User: Which surface of this phosphoribosyltransferase from Atribacterota does the nanobody cover?

Target sequence: MGGSQEGTLVERISWDDFAARVQVLLPLLQGWNPDCIVAVNAEGLLLGGLVNRILQKEVRTMGVREEPWEILWEGIGNLQGKRVAMVSGRFLRESTQEKIEAFLKDRGALSVLKMVILGRKGDYSCFPEKTEKTLFPWEEHATR

Starting nanobody: EVQLVESGGGLVQAGGSLRLSCVASGITDDSNILAWYRQPPGNERDWVATIRRDLTHYADSVKGRFTVSRDNAKNTLYLQMNSLEPEDTATYYCWDNYDNIWGQGTLVTVSS

Modelled complex:
Amino acid sequence: MGGSQEGTLVERISWDDFAARVQVLLPLLQGWNPDCIVAVNAEGLLLGGLVNRILQKEVRTMGVREEPWEILWEGIGNLQGKRVAMVSGRFLRESTQEKIEAFLKDRGALSVLKMVILGRKGDYSCFPEKTEKTLFPWEEHATR
Amino acid sequence: EVQLVESGGGLVQAGGSLRLSCVASGITDDSNILAWYRQPPGNERDWVATIRRDLTHYADSVKGRFTVSRDNAKNTLYLQMNSLEPEDTATYYCWDNYDNIWGQGTLVTVSS
Repeated sequence: MGGSQEGTLVERISWDDFAARVQVLLPLLQGWNPDCIVAVNAEGLLLGGLVNRILQKEVRTMGVREEPWEILWEGIGNLQGKRVAMVSGRFLRESTQEKIEAFLKDRGALSVLKMVILGRKGDYSCFPEKTEKTLFPWEEHATR
Repeated sequence: EVQLVESGGGLVQAGGSLRLSCVASGITDDSNILAWYRQPPGNERDWVATIRRDLTHYADSVKGRFTVSRDNAKNTLYLQMNSLEPEDTATYYCWDNYDNIWGQGTLVTVSS
């Protein structure tokens, strides 16, 4: 019973919480009806995989670094005339998302809907009300 | 504290029009995402339209018939519904993504 306790200082999101929040947004994506999903970095793959379980659209991927800005890899190809759902994780800045959107439009994307895991950014966010201090289910027992 | 209150629902004949309103009190950030959803009787809640700043998105089933708009001075979200069909019968809800808050809903019934 001893030792320091985290109390209510560190909020944790369970896998069930994560899935439930995505489920609220899923009808939006279904109604918007993308031609493909572009998943950015590992957390984009997590979100993209979850939403694509229902959408069953083609998934294309890319990896980026913000500092310095660089596309590390991409399997994007030709997007001429396509409606693209771009999905990304918690930490990509809005300016980085704009650079990625510009890249996708240069590849011919007709429109890009941006969905993120965390923060008040993108077109839709799973957890706009949460902060970077929130622990997510893929992060084991972090206490700082 | 954010509260959402819908109004403007009612009975209308097919081919008619209605305008729904959602007054969003307590919202202090004009970059928030607001949306309309609807729940037909006996069915799940479906997305209808979303607005953030000047960007709007619509479900395919309503595109060209419905228009979402926002009056920031009045903190009010609108849904203009034209060319209504019986399949549009539902309880309509507004939703604030930032706080994950729903309104109470307003019933729209479209008679054939």

Reply: The site combines a helical stretch from target Arg21 to Trp32, neighboring strands, and a loop from Arg120 to Glu129. Numbering is sequential along each chain, with no antibody scheme. Every structure and binding outcome here is a prediction, untested by experiment. Each design is compared with the template, the best sequence so far.

User: What does D54L/Y98W do to the starting nanobody?

Reply: The pair is computed to be favorable and becomes the template. The starting sequence cannot be placed reliably on the target, whereas Trp98 in CDR3 now rests against target Arg120 and Lys121, whose long side chains suit a broad ring. Leu54 in CDR2 finds no consistent partner, but this design alone cannot divide the credit.

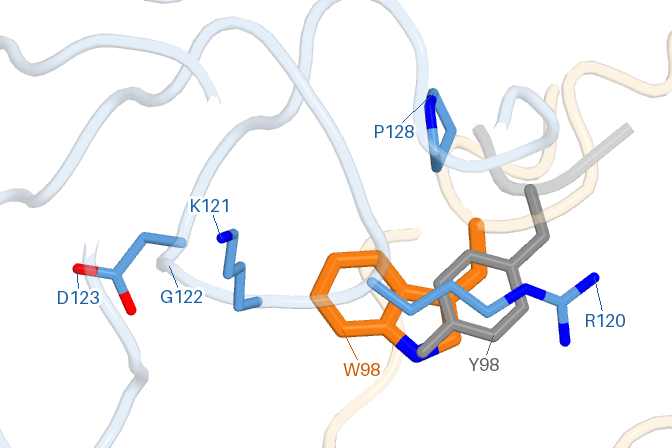
Y98W near target Arg120 and Lys121, with the old side chain gray, the new one orange and target residues blue. Dashes in these pictures mark polar contacts in a single prediction; a bond that most other predictions lack is treated as absent in the text.

User: And L55E, in CDR2?

Reply: It is computed to be favorable, so Glu55 is carried forward. Leu55 has no lasting contact, while the glutamate grazes target Trp32, and binder Trp95 gains contact with target Leu28. So light a touch hardly explains the gain, though the binder may be seated better overall.

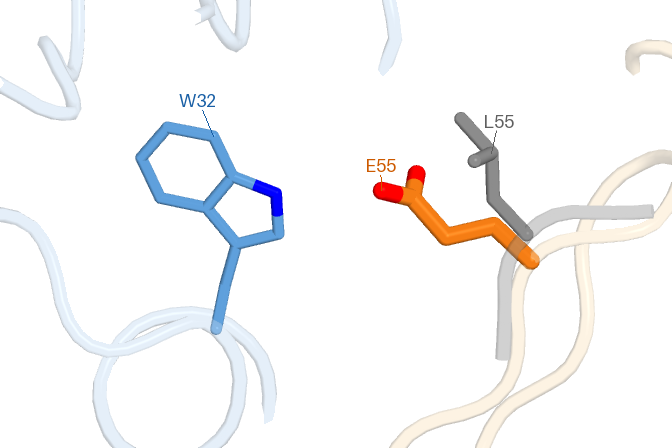
L55E beside target Trp32.

User: How does I33D/R52Q compare?

Reply: It is computed to be about neutral, and the template stays. CDR1 position 33 lies against target Tyr124 either way. In CDR2, Gln52 gives up the arginine's salt bridge to target Asp123 but hydrogen-bonds to Tyr124. Binder Arg53 takes over the bridge and binder Asn97 gains contact with Tyr124, so losses and gains may cancel.

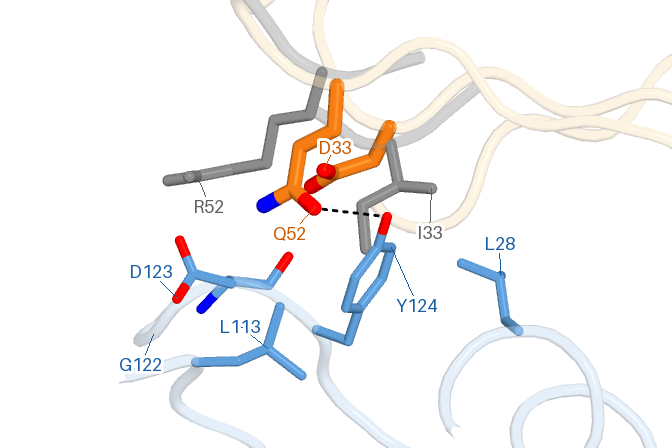
I33D/R52Q with target Asp123 and Tyr124.

User: What about N100D in CDR3?

Reply: This mutation is computed to be unfavorable and is dropped. Asn100 leans on target Arg21, and Asp100 turns that into a salt bridge, but binder Thr50 loses its contact with target Leu28. An exposed charge pair may be worth too little to offset lost nonpolar contact elsewhere.

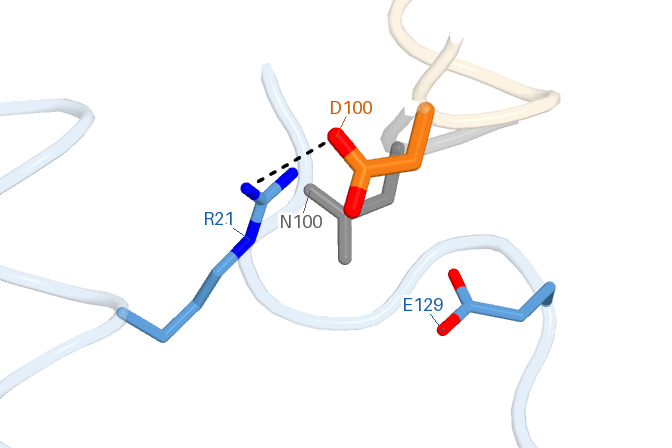
N100D with target Arg21 and Glu129.

User: What happens if W98Y restores the tyrosine?

Reply: The reversal is computed to be unfavorable, so Trp98 remains. Tyrosine keeps the contact with target Arg120 and even adds hydrogen bonds to it, so the contacts do not explain the loss. The larger indole may cover the arginine better. This design does show that tryptophan contributes to the prediction in its own right.

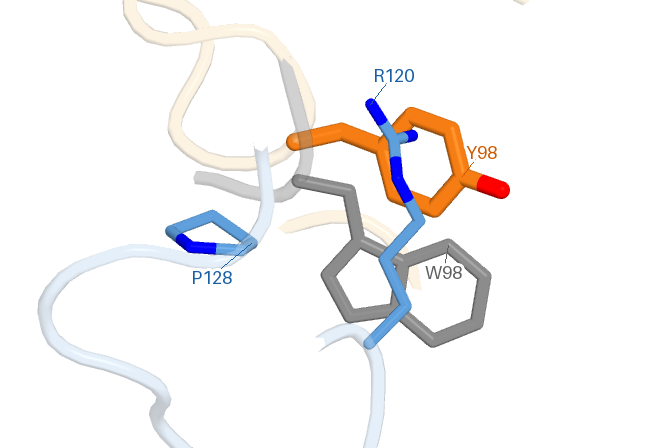
W98Y near target Arg120 and Pro128.

User: And N100R?

Reply: Arginine is computed to be strongly unfavorable and is not kept. Where Asn100 touches target Arg21, the mutant no longer has a dependable placement. Repulsion between arginines is plausible, but since aspartate also loses ground, this spot may simply prefer a small, neutral side chain.

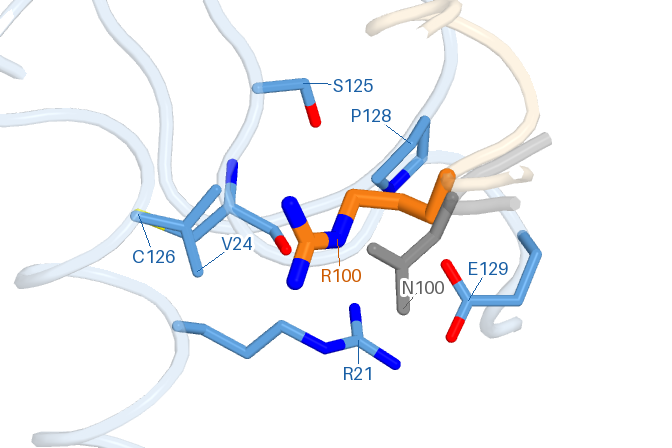
N100R near target Arg21, Pro128 and Glu129.

User: How does N97W/D99S fare in the same loop?

Reply: Together they are computed to be strongly unfavorable, leaving the template unchanged. Asn97 hydrogen-bonds to the backbone of target Ser125, and Asp99 forms a salt bridge with target Arg120. With both replaced, the binding pose becomes uncertain. Tryptophan may be too bulky or serine too short, and the pair cannot tell us which.

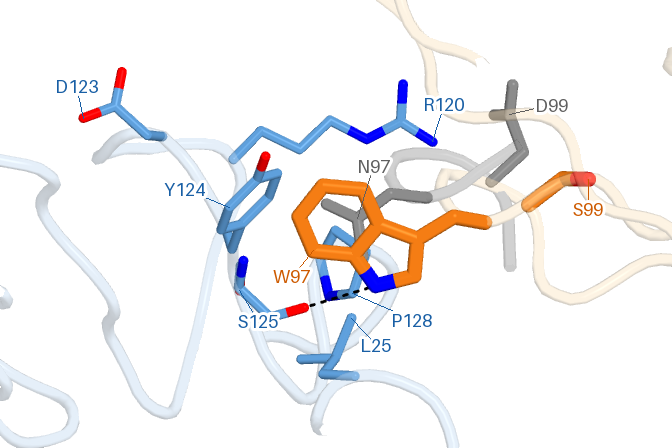
N97W/D99S with target Arg120, Tyr124 and Ser125.

User: What does I33H do in CDR1?

Reply: It is computed to be favorable and joins the template. Ile33 offers only nonpolar contact with target Tyr124, whereas His33 lies against target Asp123 and hydrogen-bonds to its backbone. Binder Arg52 and Asn97 now reach Tyr124, although binder Trp95 loses target Leu28. A side chain that can donate a hydrogen bond seems to suit this loop.

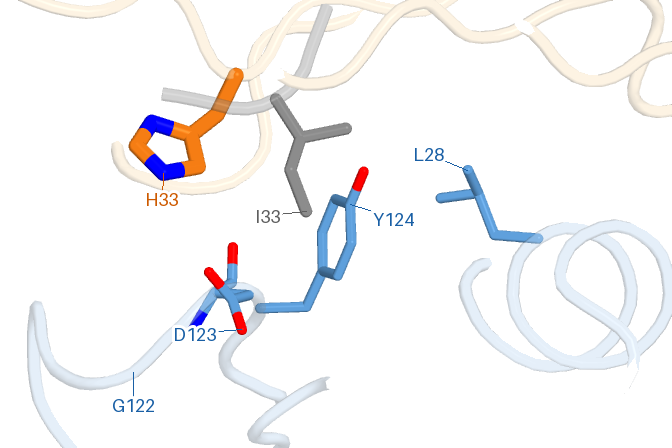
I33H beside target Asp123 and Tyr124.

User: And H57Y, in CDR2?

Reply: The change is computed to be favorable, and the template takes Tyr57. His57 hydrogen-bonds to the backbone of target Gly31 and touches both Gly31 and Trp32. Tyrosine loses that bond but extends the contact to target Leu28. Its larger ring probably covers this nonpolar face of the helix more fully.

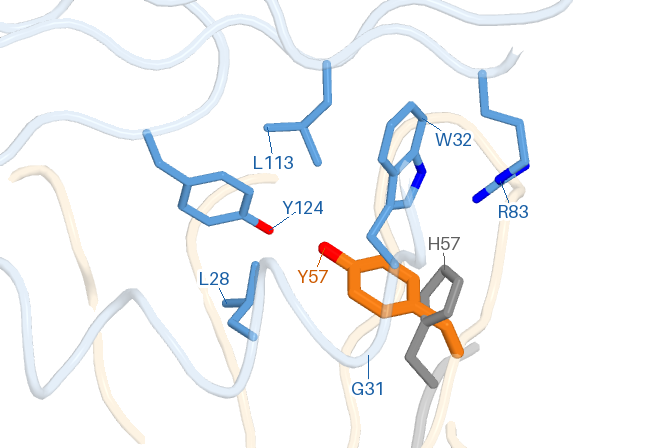
H57Y with target Leu28, Gly31 and Trp32.

User: What about another tyrosine nearby, E55Y?

Reply: That one is computed to be strongly unfavorable and is discarded. In the current template, Glu55 hydrogen-bonds to target Trp32 and forms a salt bridge with target Arg83. Tyr55 holds on to neither, suggesting that the carboxylate is what matters. A close approach of like charges, binder Arg53 and target Lys114, also disappears without rescuing the design.

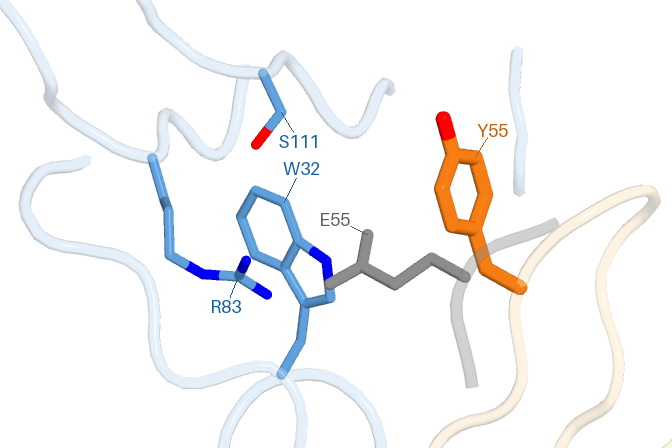
E55Y near target Trp32 and Arg83.

User: How does R53L/N97I do?

Reply: It is computed to be strongly unfavorable, so neither mutation stays. Leu53 in CDR2 escapes target Lys114, but forfeits the arginine's salt bridge to target Asp123 and finds no regular partner. Ile97 keeps target Tyr124 and reaches Leu28, as binder Tyr37 now does, yet loses the hydrogen bond to the target Ser125 backbone. The added nonpolar contact apparently cannot replace these polar links.

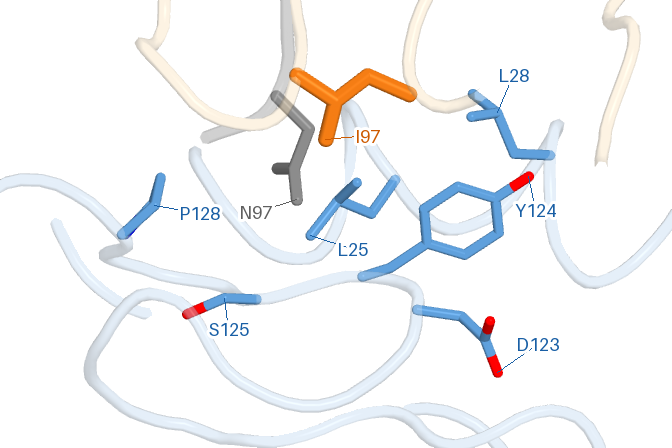
N97I with target Leu28, Tyr124 and Ser125.

User: And E55M?

Reply: Methionine too is computed to be strongly unfavorable, and Glu55 stays. Although similar in length and flexibility, it sustains neither the hydrogen bond to target Trp32 nor the bridge to target Arg83. Leucine, tyrosine and methionine all lack steady contact here, which points to a need for charge and hydrogen bonding.

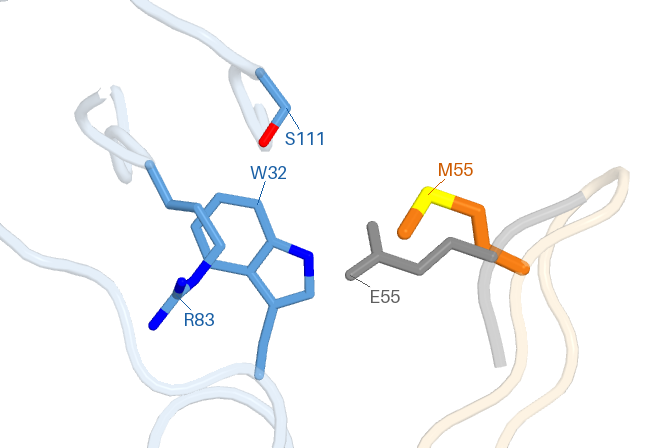
E55M near target Trp32 and Arg83.

User: What comes of R52N?

Reply: The shorter side chain is computed to be favorable and enters the template. Arg52 touches target Leu113 and forms a salt bridge with Asp123, while Asn52 instead hydrogen-bonds to target Tyr124. Binder Arg53 gains contact with Asp123 and a hydrogen bond to the target Val112 backbone, and binder Leu54 meets target Trp32. Removing one of two adjacent arginines may let CDR2 settle more closely.

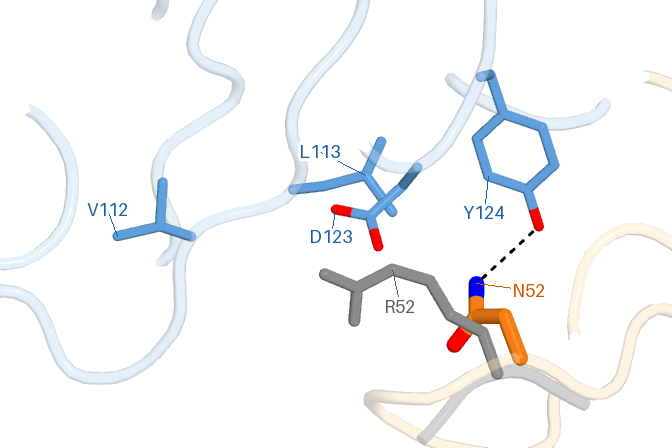
R52N with target Leu113, Asp123 and Tyr124.

User: What about H33K?

Reply: The effect is computed to be roughly neutral, so His33 is retained. Lysine keeps the contact with target Asp123 and adds one with Tyr124, but forms no salt bridge despite its charge. Either polar side chain seems able to serve here.

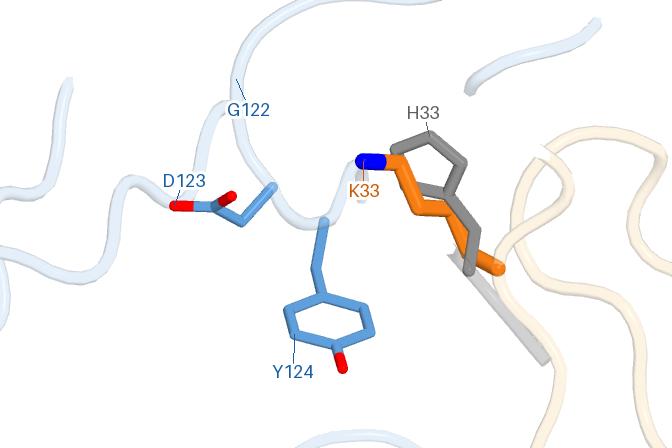
H33K beside target Asp123 and Tyr124.

User: And E55R/N100M?

Reply: This combination is computed to be strongly unfavorable and is set aside. The pose shifts, and Arg55 leaves target Trp32 and Arg83 to pair with target Glu101 and Asp123, close to the like charges of Lys105 and Lys114. Binder Arg53 loses its links to Glu101 and the Val112 backbone, and binder Asn52 loses its bond to target Tyr124. Met100 presses on target Arg21 and Pro128, which Asn100 only brushes. Losing Glu55 is a likely cause, given its other replacements, but methionine's share is unknown.

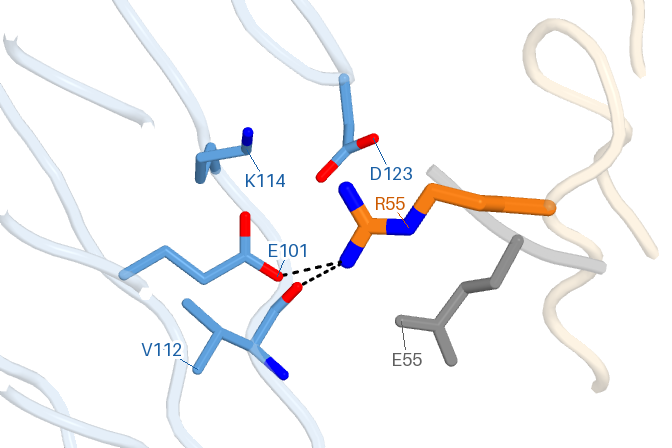
E55R with target Glu101, Lys114 and Asp123, the old binder superimposed on the new pose.

User: How does R53D/N97G turn out?

Reply: The two are computed to be strongly unfavorable, and the template stands. Arg53 bridges target Glu101 and Asp123 and bonds to the Val112 backbone, whereas Asp53, now negative like those acids, makes no stable contact. Gly97 gives up target Tyr124 and Ser125 and merely skims Pro128, which binder Asn100 also meets. Binder Leu54 loses target Trp32 and Leu113, and binder Tyr57 loses a hydrogen bond to the target Leu28 backbone. The disruption is broad and cannot be assigned to either mutation alone.

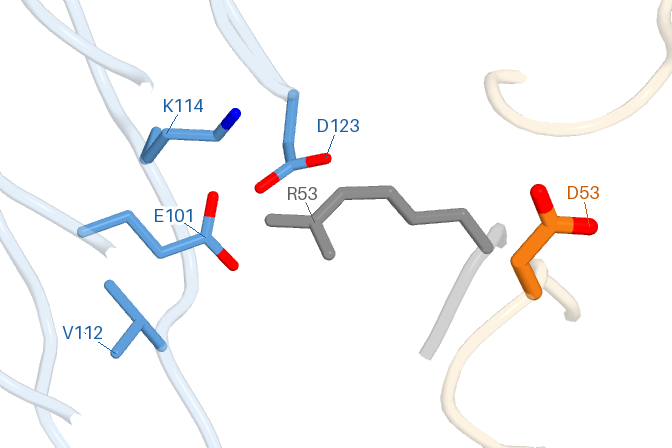
R53D near target Glu101, Lys114 and Asp123.

User: And D99N?

Reply: It is computed to make little difference, so Asp99 stays. The salt bridge to target Arg120 becomes a hydrogen bond, and binder Asn100 gains contact with target Arg21. A polar link to Arg120 appears sufficient even without the charge.

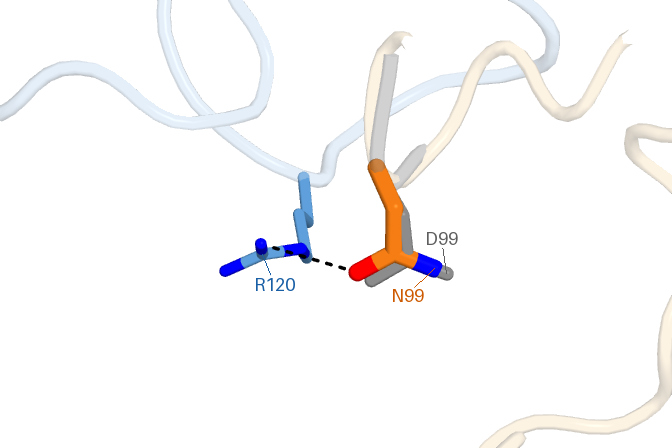
D99N beside target Arg120.

User: Which design is best overall?

Reply: The template carrying I33H/R52N/D54L/L55E/H57Y/Y98W is computed to be far more favorable than the start, with a confidently predicted interface.

Final nanobody: EVQLVESGGGLVQAGGSLRLSCVASGITDDSNHLAWYRQPPGNERDWVATINRLETYYADSVKGRFTVSRDNAKNTLYLQMNSLEPEDTATYYCWDNWDNIWGQGTLVTVSS

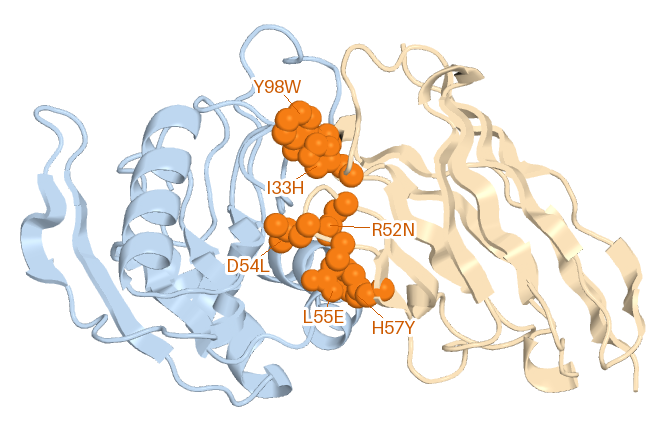
The final complex, with the target pale blue, the binder pale orange and side chains that differ from the start as orange spheres.

User: So what does this target want from a binder?

Reply: The predictions favor aromatic and nonpolar cover over the helical stretch. Binder Tyr57 spans target Leu28, Gly31 and Trp32, with Leu54 against target Trp32 and Leu113. Binder Tyr37, Trp47, Thr50, Trp95 and Trp102 cover target Val24 through Gly31, though none of these is varied.

Around that patch, they favor well-placed polar groups. The clearest case is binder Glu55, facing target Trp32 and Arg83. Binder position 52 does better with asparagine than arginine, and position 33 with histidine or lysine. Binder Arg53 ties together target Glu101, Asp123 and the Val112 backbone, while Asn97 holds the target Ser125 backbone. Both look worth keeping, although they change only in double mutants. Target Arg120 suits tryptophan at binder position 98 and aspartate or asparagine at 99.

The predictions argue against nonpolar or aromatic replacements for binder Glu55, against replacing Arg53 and Asn97 together, and against either charge at binder position 100. A new salt bridge does not ensure a predicted gain, especially when contacts elsewhere are lost.